# Side-chain chemistry at a nanobody interface with a nonstructural protein

The site on this nonstructural protein posed a problem of mixed chemistry. Across strands, short helical segments and loops, aromatic and aliphatic side chains lay beside charged groups and exposed backbone. A binder had to cover the nonpolar surface while replacing the hydrogen bonds that the polar groups would otherwise make with water.

The target, possibly a single domain of the protein, had this sequence: MIFKIFAIYDQKAGAYLPPFFLPTDGMATRTFSDCVNKEDHQFHAHPADYTLFGLGEFDDETAAIIPFEVVKSYGTGVEFIDQPPPEI

The starting nanobody (VHH) had this sequence: QVQLQESGGGLVQAGGSLRLSCKASGITLSSYNVTWYRQAPGKERELVALININGLIYTVDSVKGRFTISRDNVQNTVYLEMNNLKPEDTAVYYCNARDQRTGEQYWGQGTQVTVSS

A model of the two together, with the target as the first chain:
């Protein structure tokens, strides 16, 4: 099976959070969206600071890791907000 | 072929207004997250405003209240209305369309905005 490799870049820390593996892009974007829209999550507090990237592929039969030549941006957390914050 | 074409840039005096347009062909913009970025000389590209596929609008604090993003689905165009312009708004403005599900994205070639004091 070929998994896709993802990581979230923290712009303030200047570093990627630990990578994770999912079968599809849609599963990764849904997971990131859920984090951004969860009130107690740090991505919700500072959505402009976090960016979801695709890094490459992982073959679970051979343990091969094949990085993309250019990392694939899915956008910052602000792009994943489902509802505007309350006006106050 | 997919194309994003920005227009509406130019030279304006401080306090003036401009309306940028991002017209798309080959894609339907209402299915994409659309973001205006800008890049001043010697600086990194920065997000200015976005409209997502759900119609949610985000605008960075430095331009909040002065810039307004909007979408016209009939014209397949996204606008950035810029009011009370300041010299620090001087930059090349870029339109980006990104498919949230796949990460597919397209960039325009940019339009220059110059605000004189």

All structures and effects on binding described here came from computation rather than experiment. Residues were numbered sequentially along each chain, without an antibody numbering scheme. Each design was made from, and compared with, the best one so far, called the reference.

At the start, the binder's CDR1 and CDR2 lay against the target stretch from V78 to P84, while CDR3 reached target K72, Y74, G75, E79 and F80.

## CDR2 and the stretch from V78 to P84

The first design carried L56Y, at a CDR2 leucine that rested against target I81, Q83 and P84. Predicted affinity rose, and the design became the reference. The tyrosine itself touched only I81, but binder N33 and N52 gained packing against target E79, and binder N54 formed a hydrogen bond to the I81 backbone. The benefit may therefore have come from the way the surrounding loops settled.

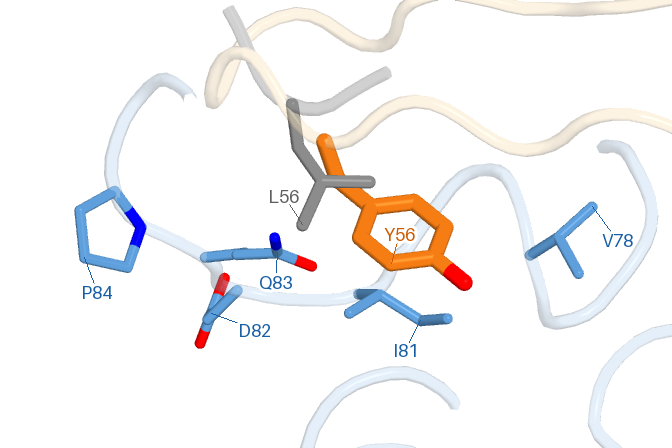
L56Y beside target V78, I81, D82, Q83 and P84, with the old side chain in gray, the new one in orange and target residues in blue. Each close-up shows one of several predicted models, with close polar atoms joined by dashes; the text goes by what most predictions agree on, which may be fewer bonds.

L50H/D99I/R101Y combined a CDR2 mutation with two in CDR3. Binder L50 had lain against target V78 and E79, D99 had no lasting contact, and R101 only grazed target D25, G26, T29 and Y74. This design ranked better, and all three mutations were carried forward. H50 kept the leucine's partners, I99 still had none, and Y101 met target F80. The binder also shifted, bringing its framework residues E44 and R45 into hydrogen bonds with target Y9 and Q11, respectively, while its N33 and N52 lost theirs to the E79 backbone. The framework contacts may have helped, but no single mutation could be credited.

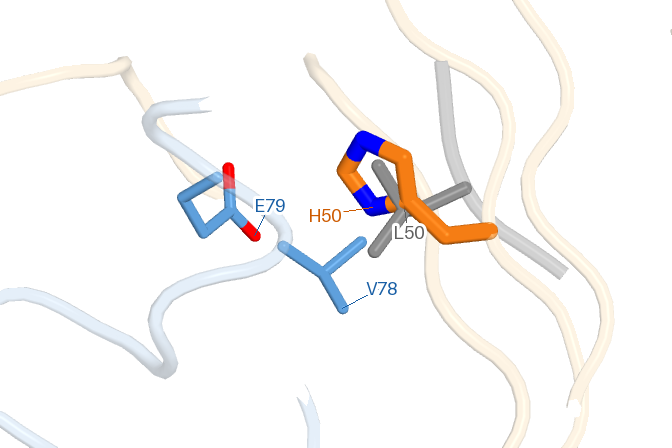
L50H shown with target V78 and E79.

Y56D placed a short, acidic side chain where the binder's tyrosine now covered target I81, Q83 and P84. The modelled interaction got weaker, so tyrosine stayed. Aspartate found no stable partner, and binder N54 lost its contact with Q83. A carboxylate, costly to remove from water, was probably a poor match for this largely nonpolar patch.

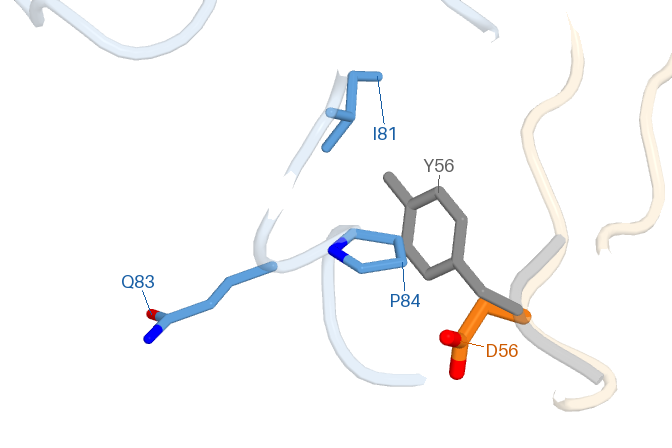
Y56D shown with target I81, Q83 and P84.

## CDR3 and the target strand

In CDR3, G103V added a side chain to a glycine that only brushed target K72, S73 and Y74. Predicted affinity rose sharply, making this design the new reference. The valine packed against K72 and Y74, and binder E44 gained a hydrogen bond to target Q11. The branched side chain probably filled space beside the lysine's hydrocarbon stem and the tyrosine ring, and it may also have made the loop less flexible.

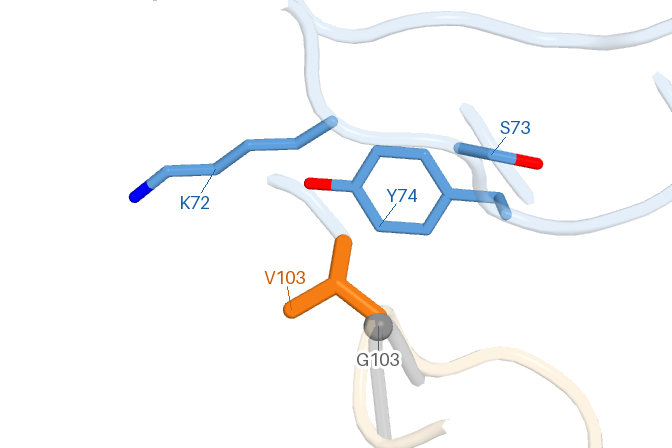
G103V shown with target K72, S73 and Y74.

R98Y exchanged a CDR3 arginine for an aromatic residue. The arginine had made hydrogen bonds to the backbone and side chain of target S73, lain along Y74, G75 and E79, and formed a salt bridge with E79. The mutation was predicted to be very harmful. The binder could no longer be placed reliably on the target, so no new contacts could be assigned. A rigid, neutral ring presumably could not bridge S73 and E79 as arginine had.

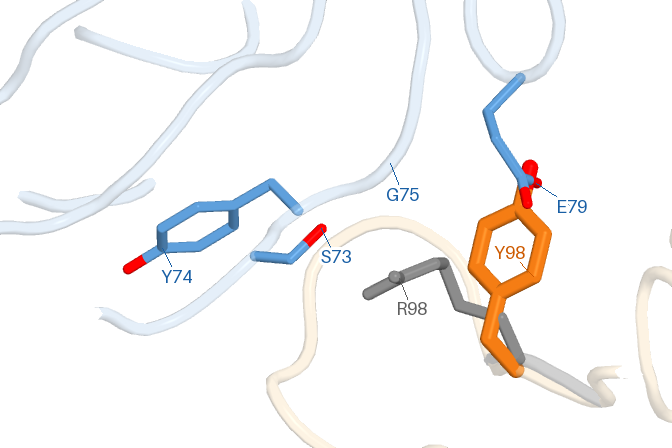
R98Y laid onto the earlier design's pose, with target S73, Y74, G75 and E79.

N52I/Y56H/R98Y joined the same substitution to two in CDR2. Binder N52 had made a hydrogen bond to target Q83, while Y56 touched I81 and Q83 and bonded to the latter through its own backbone. The design ranked far worse, and its binding mode was uncertain. Since R98Y alone had been enough for such a result, little could be learned about the CDR2 mutations.

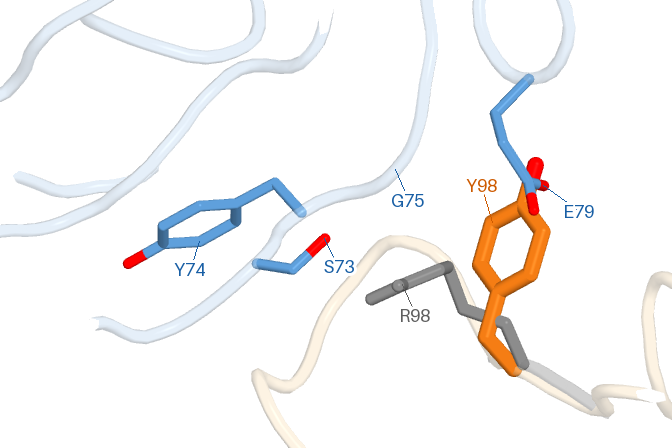
R98Y from the triple mutant, laid onto the earlier design's pose beside target S73, Y74, G75 and E79.

## CDR2 and CDR3 around the target helices

Y58P altered a CDR2 tyrosine whose ring spanned target P47, V78 and I81. Predicted affinity fell. Proline reached only V78, and the binder lost contacts from N33 to target E79, L47 to A48 and Y56 to I81. New hydrogen bonds from binder Y37 to target T76 and E79, and packing of Y101 against target T29, did not compensate. Poorer coverage of the nonpolar patch was the likely cause.

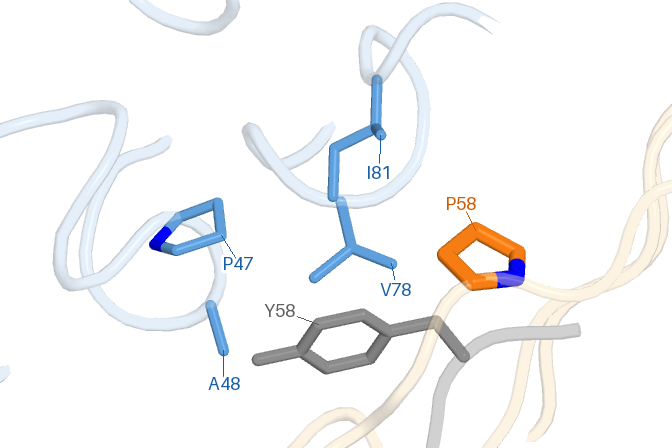
Y58P shown with target P47, A48, V78 and I81.

Y56L/Y101E/V103G restored two starting residues and introduced an acid into CDR3. In the reference, Y56 contacted target I81 and Q83, Y101 contacted F80, and V103 contacted K72 and Y74. The modelled interaction became much weaker, and no dependable arrangement of the complex emerged. Undoing G103V plausibly contributed, although its share could not be separated from those of the other mutations.

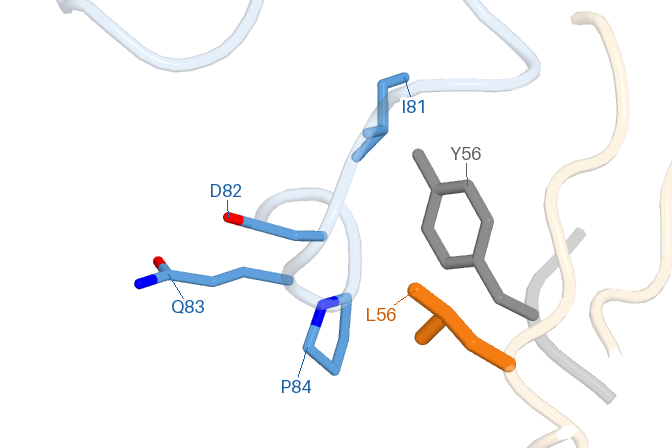
Y56L shown with target I81, D82, Q83 and P84.

With Y58M, a flexible hydrophobic chain replaced the binder's ring over target P47, V78 and I81. The design ranked worse. Like proline, methionine retained only the V78 contact, which suggested that hydrophobicity alone was insufficient and that the shape of tyrosine suited the whole patch.

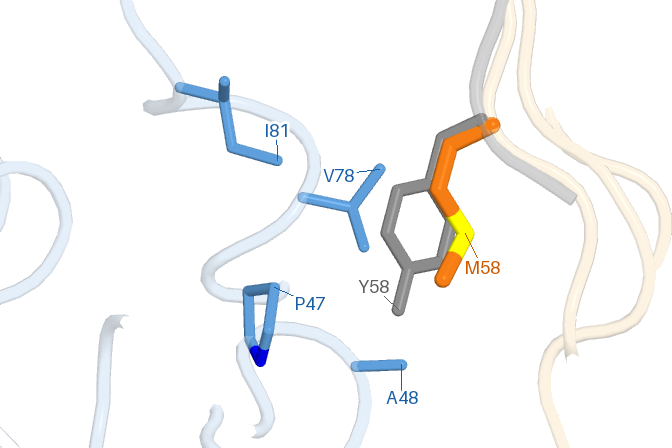
Y58M shown with target P47, A48, V78 and I81.

Y101G removed the CDR3 ring that leaned on target F80. The mutation was predicted to be harmless, though it offered no gain and was not kept. Glycine made only glancing contact with target T29, Y74 and F80. The ring's packing therefore seemed to contribute little overall.

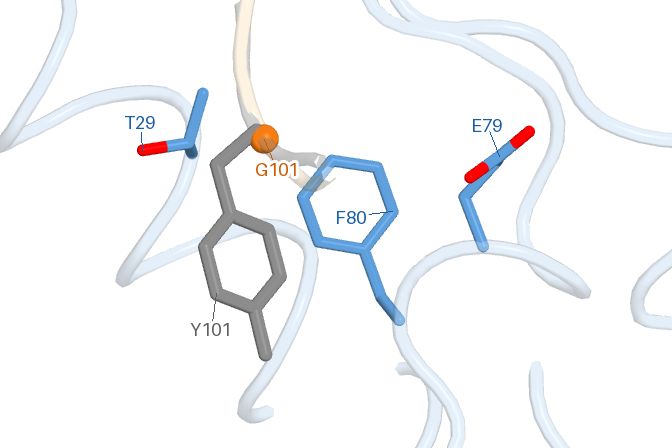
Y101G shown with target T29, E79 and F80.

## Contacts along K72 to F80 and the adjoining loop

R98T put a small, polar residue in place of the binder arginine that linked target S73, Y74, G75 and E79. Predicted affinity dropped steeply, and the model gave no trustworthy placement of the binder. Threonine can form hydrogen bonds, but it probably lacked both the reach and the charge for this position.

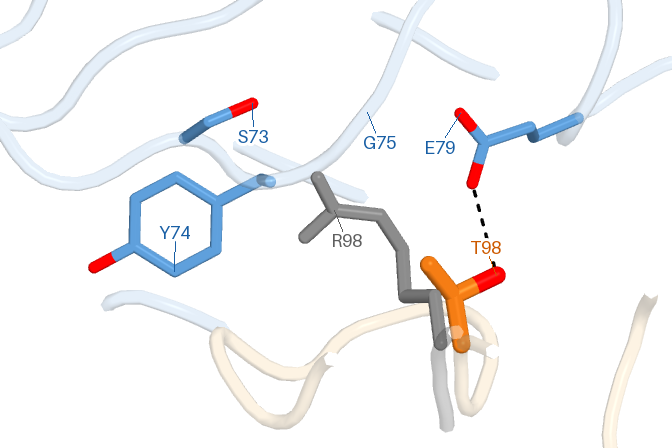
R98T shown with target S73, Y74, G75 and E79.

Y58I/R98I/Y101V installed branched aliphatic residues at three binder positions. Y58 had covered target P47, V78 and I81, R98 had engaged S73 through G75 and E79, and Y101 had touched F80. The combination was predicted to be very harmful, leaving the geometry too uncertain for contacts to be read. The single mutants pointed to loss of the arginine as a likely cause, perhaps compounded by loss of Y58.

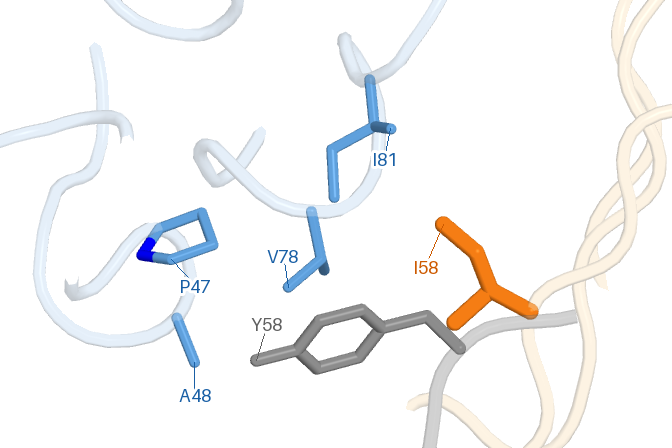
Y58I shown with target P47, A48, V78 and I81.

V103T swapped a methyl group for a hydroxyl on the CDR3 side chain lying against target K72 and Y74. Predicted affinity was essentially unchanged, and the reference kept valine. Threonine packed against the same residues. Together with the earlier gain over glycine, this implied that a small, branched shape mattered more here than a purely nonpolar surface.

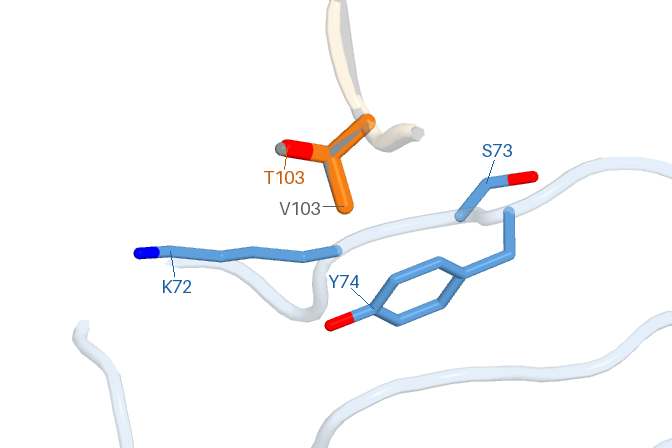
V103T shown with target K72, S73 and Y74.

N52T/Y58W/Y101W changed the binder asparagine bonded to target Q83 and enlarged two rings, Y58 on target P47, V78 and I81, and Y101 on F80. This design ranked far worse. T52 kept the hydrogen bond and also packed against Q83, while W58 touched target A48 and V78 but left P47 and I81. W101 spread over target T29, S33 and F80 and bonded to the E79 backbone. Elsewhere, binder N33 lost its hydrogen bond to E79, and binder L47 and R98 lost packing against A48 and G75, respectively. The bulky indoles may have made new contacts at the expense of more useful ones, but none of these mutations was examined alone.

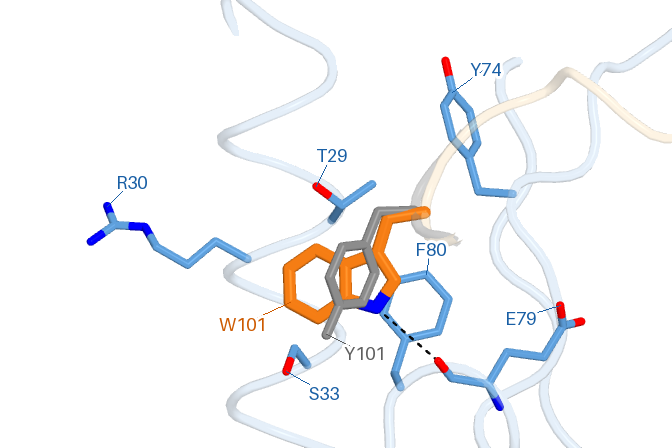
Y101W shown with target T29, R30, S33, Y74, E79 and F80.

Y101H set a smaller, more polar ring where the binder's tyrosine met target F80. The design ranked about level with the reference and was not adopted. Histidine preserved the F80 contact and formed a hydrogen bond to the target E79 backbone, while binder Q100 lost its own bond to that backbone. One interaction apparently stood in for the other.

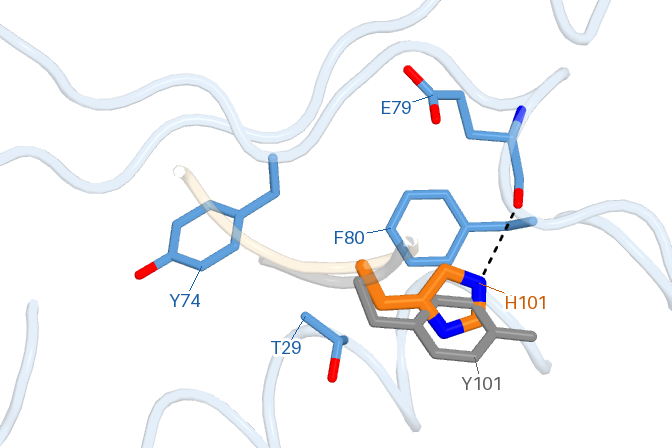
Y101H shown with target T29, Y74, E79 and F80.

R98K substituted lysine for the CDR3 arginine that bonded to target S73, lay along Y74 and G75, and paired with E79. The modelled interaction weakened greatly. Lysine kept the packing and the hydrogen bond to the S73 backbone, but made neither the bond to the S73 side chain nor the salt bridge. Binder E44 also lost its bond to target Q11, while binder N33 gained packing against E79. Positive charge alone thus appeared insufficient, probably because arginine's broad, planar guanidinium group could engage S73 and E79 together.

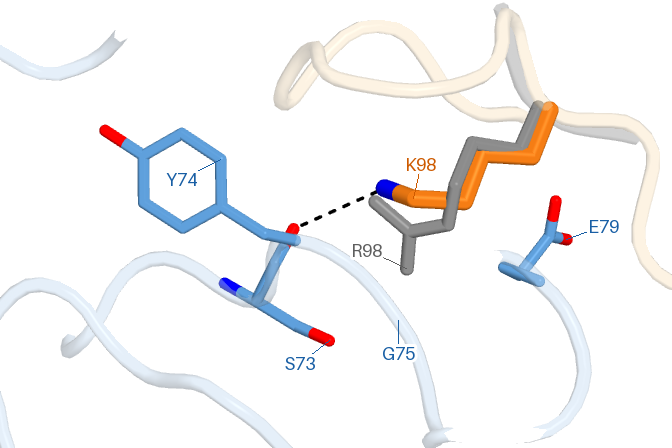
R98K shown with target S73, Y74, G75 and E79.

N54G/Y56M/Y101D involved both CDR2 and CDR3. Binder N54 had only skimmed target Q83, Y56 had contacted I81 and Q83, and Y101 had rested on F80. Predicted affinity fell by a wide margin, and the complex had no well-defined geometry, so contacts could not explain the result. Loss of the Y56 ring, a more flexible CDR2 and an acid placed near target E79 were all possible causes.

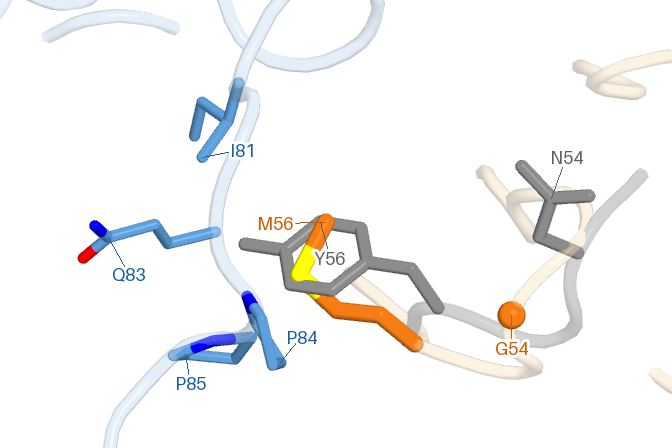
Y56M and N54G shown with target I81, Q83, P84 and P85.

## The interface as a whole

The best design was the reference established by G103V, which carried L50H/L56Y/D99I/R101Y/G103V relative to the start. It ranked far better than the starting nanobody, and its interface was predicted with confidence.

Its sequence was: QVQLQESGGGLVQAGGSLRLSCKASGITLSSYNVTWYRQAPGKERELVAHININGYIYTVDSVKGRFTISRDNVQNTVYLEMNNLKPEDTAVYYCNARIQYTVEQYWGQGTQVTVSS

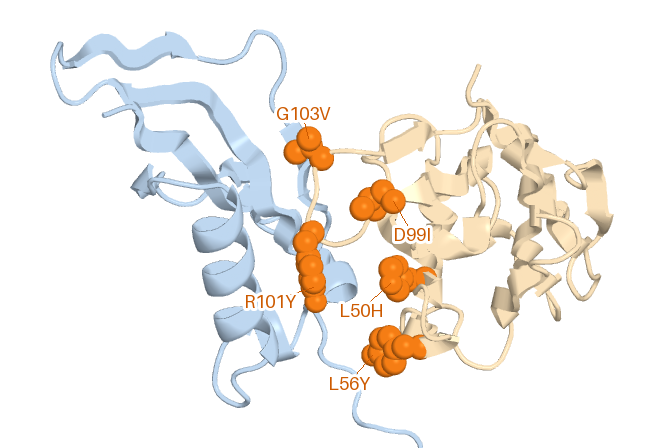
The whole final complex, with the target in pale blue, the binder in pale orange and the side chains that differ from the start as orange spheres.

Above all, the predictions favored arginine at binder position 98, linking target S73 to E79; tyrosine, threonine and even lysine ranked far worse. They also favored a small, branched residue at binder position 103, either valine or threonine, against target K72 and Y74. In CDR2, tyrosine was preferred to proline or methionine at 58, where it covered target P47, V78 and I81, and to leucine or aspartate at 56, beside target I81 and Q83. Binder N33, H50, N52 and Q100 and the framework residues E44, R45 and L47 completed the modelled interface, although their individual contributions were not isolated.

Binder position 101 was more permissive, with tyrosine, histidine and glycine ranking alike. Acids, valine and tryptophan appeared there only in combinations that ranked far worse, so their own effects remained unresolved. The changes that the predictions most clearly disfavored were replacing R98, leaving glycine at 103, putting aspartate at 56 and giving up the ring at 58.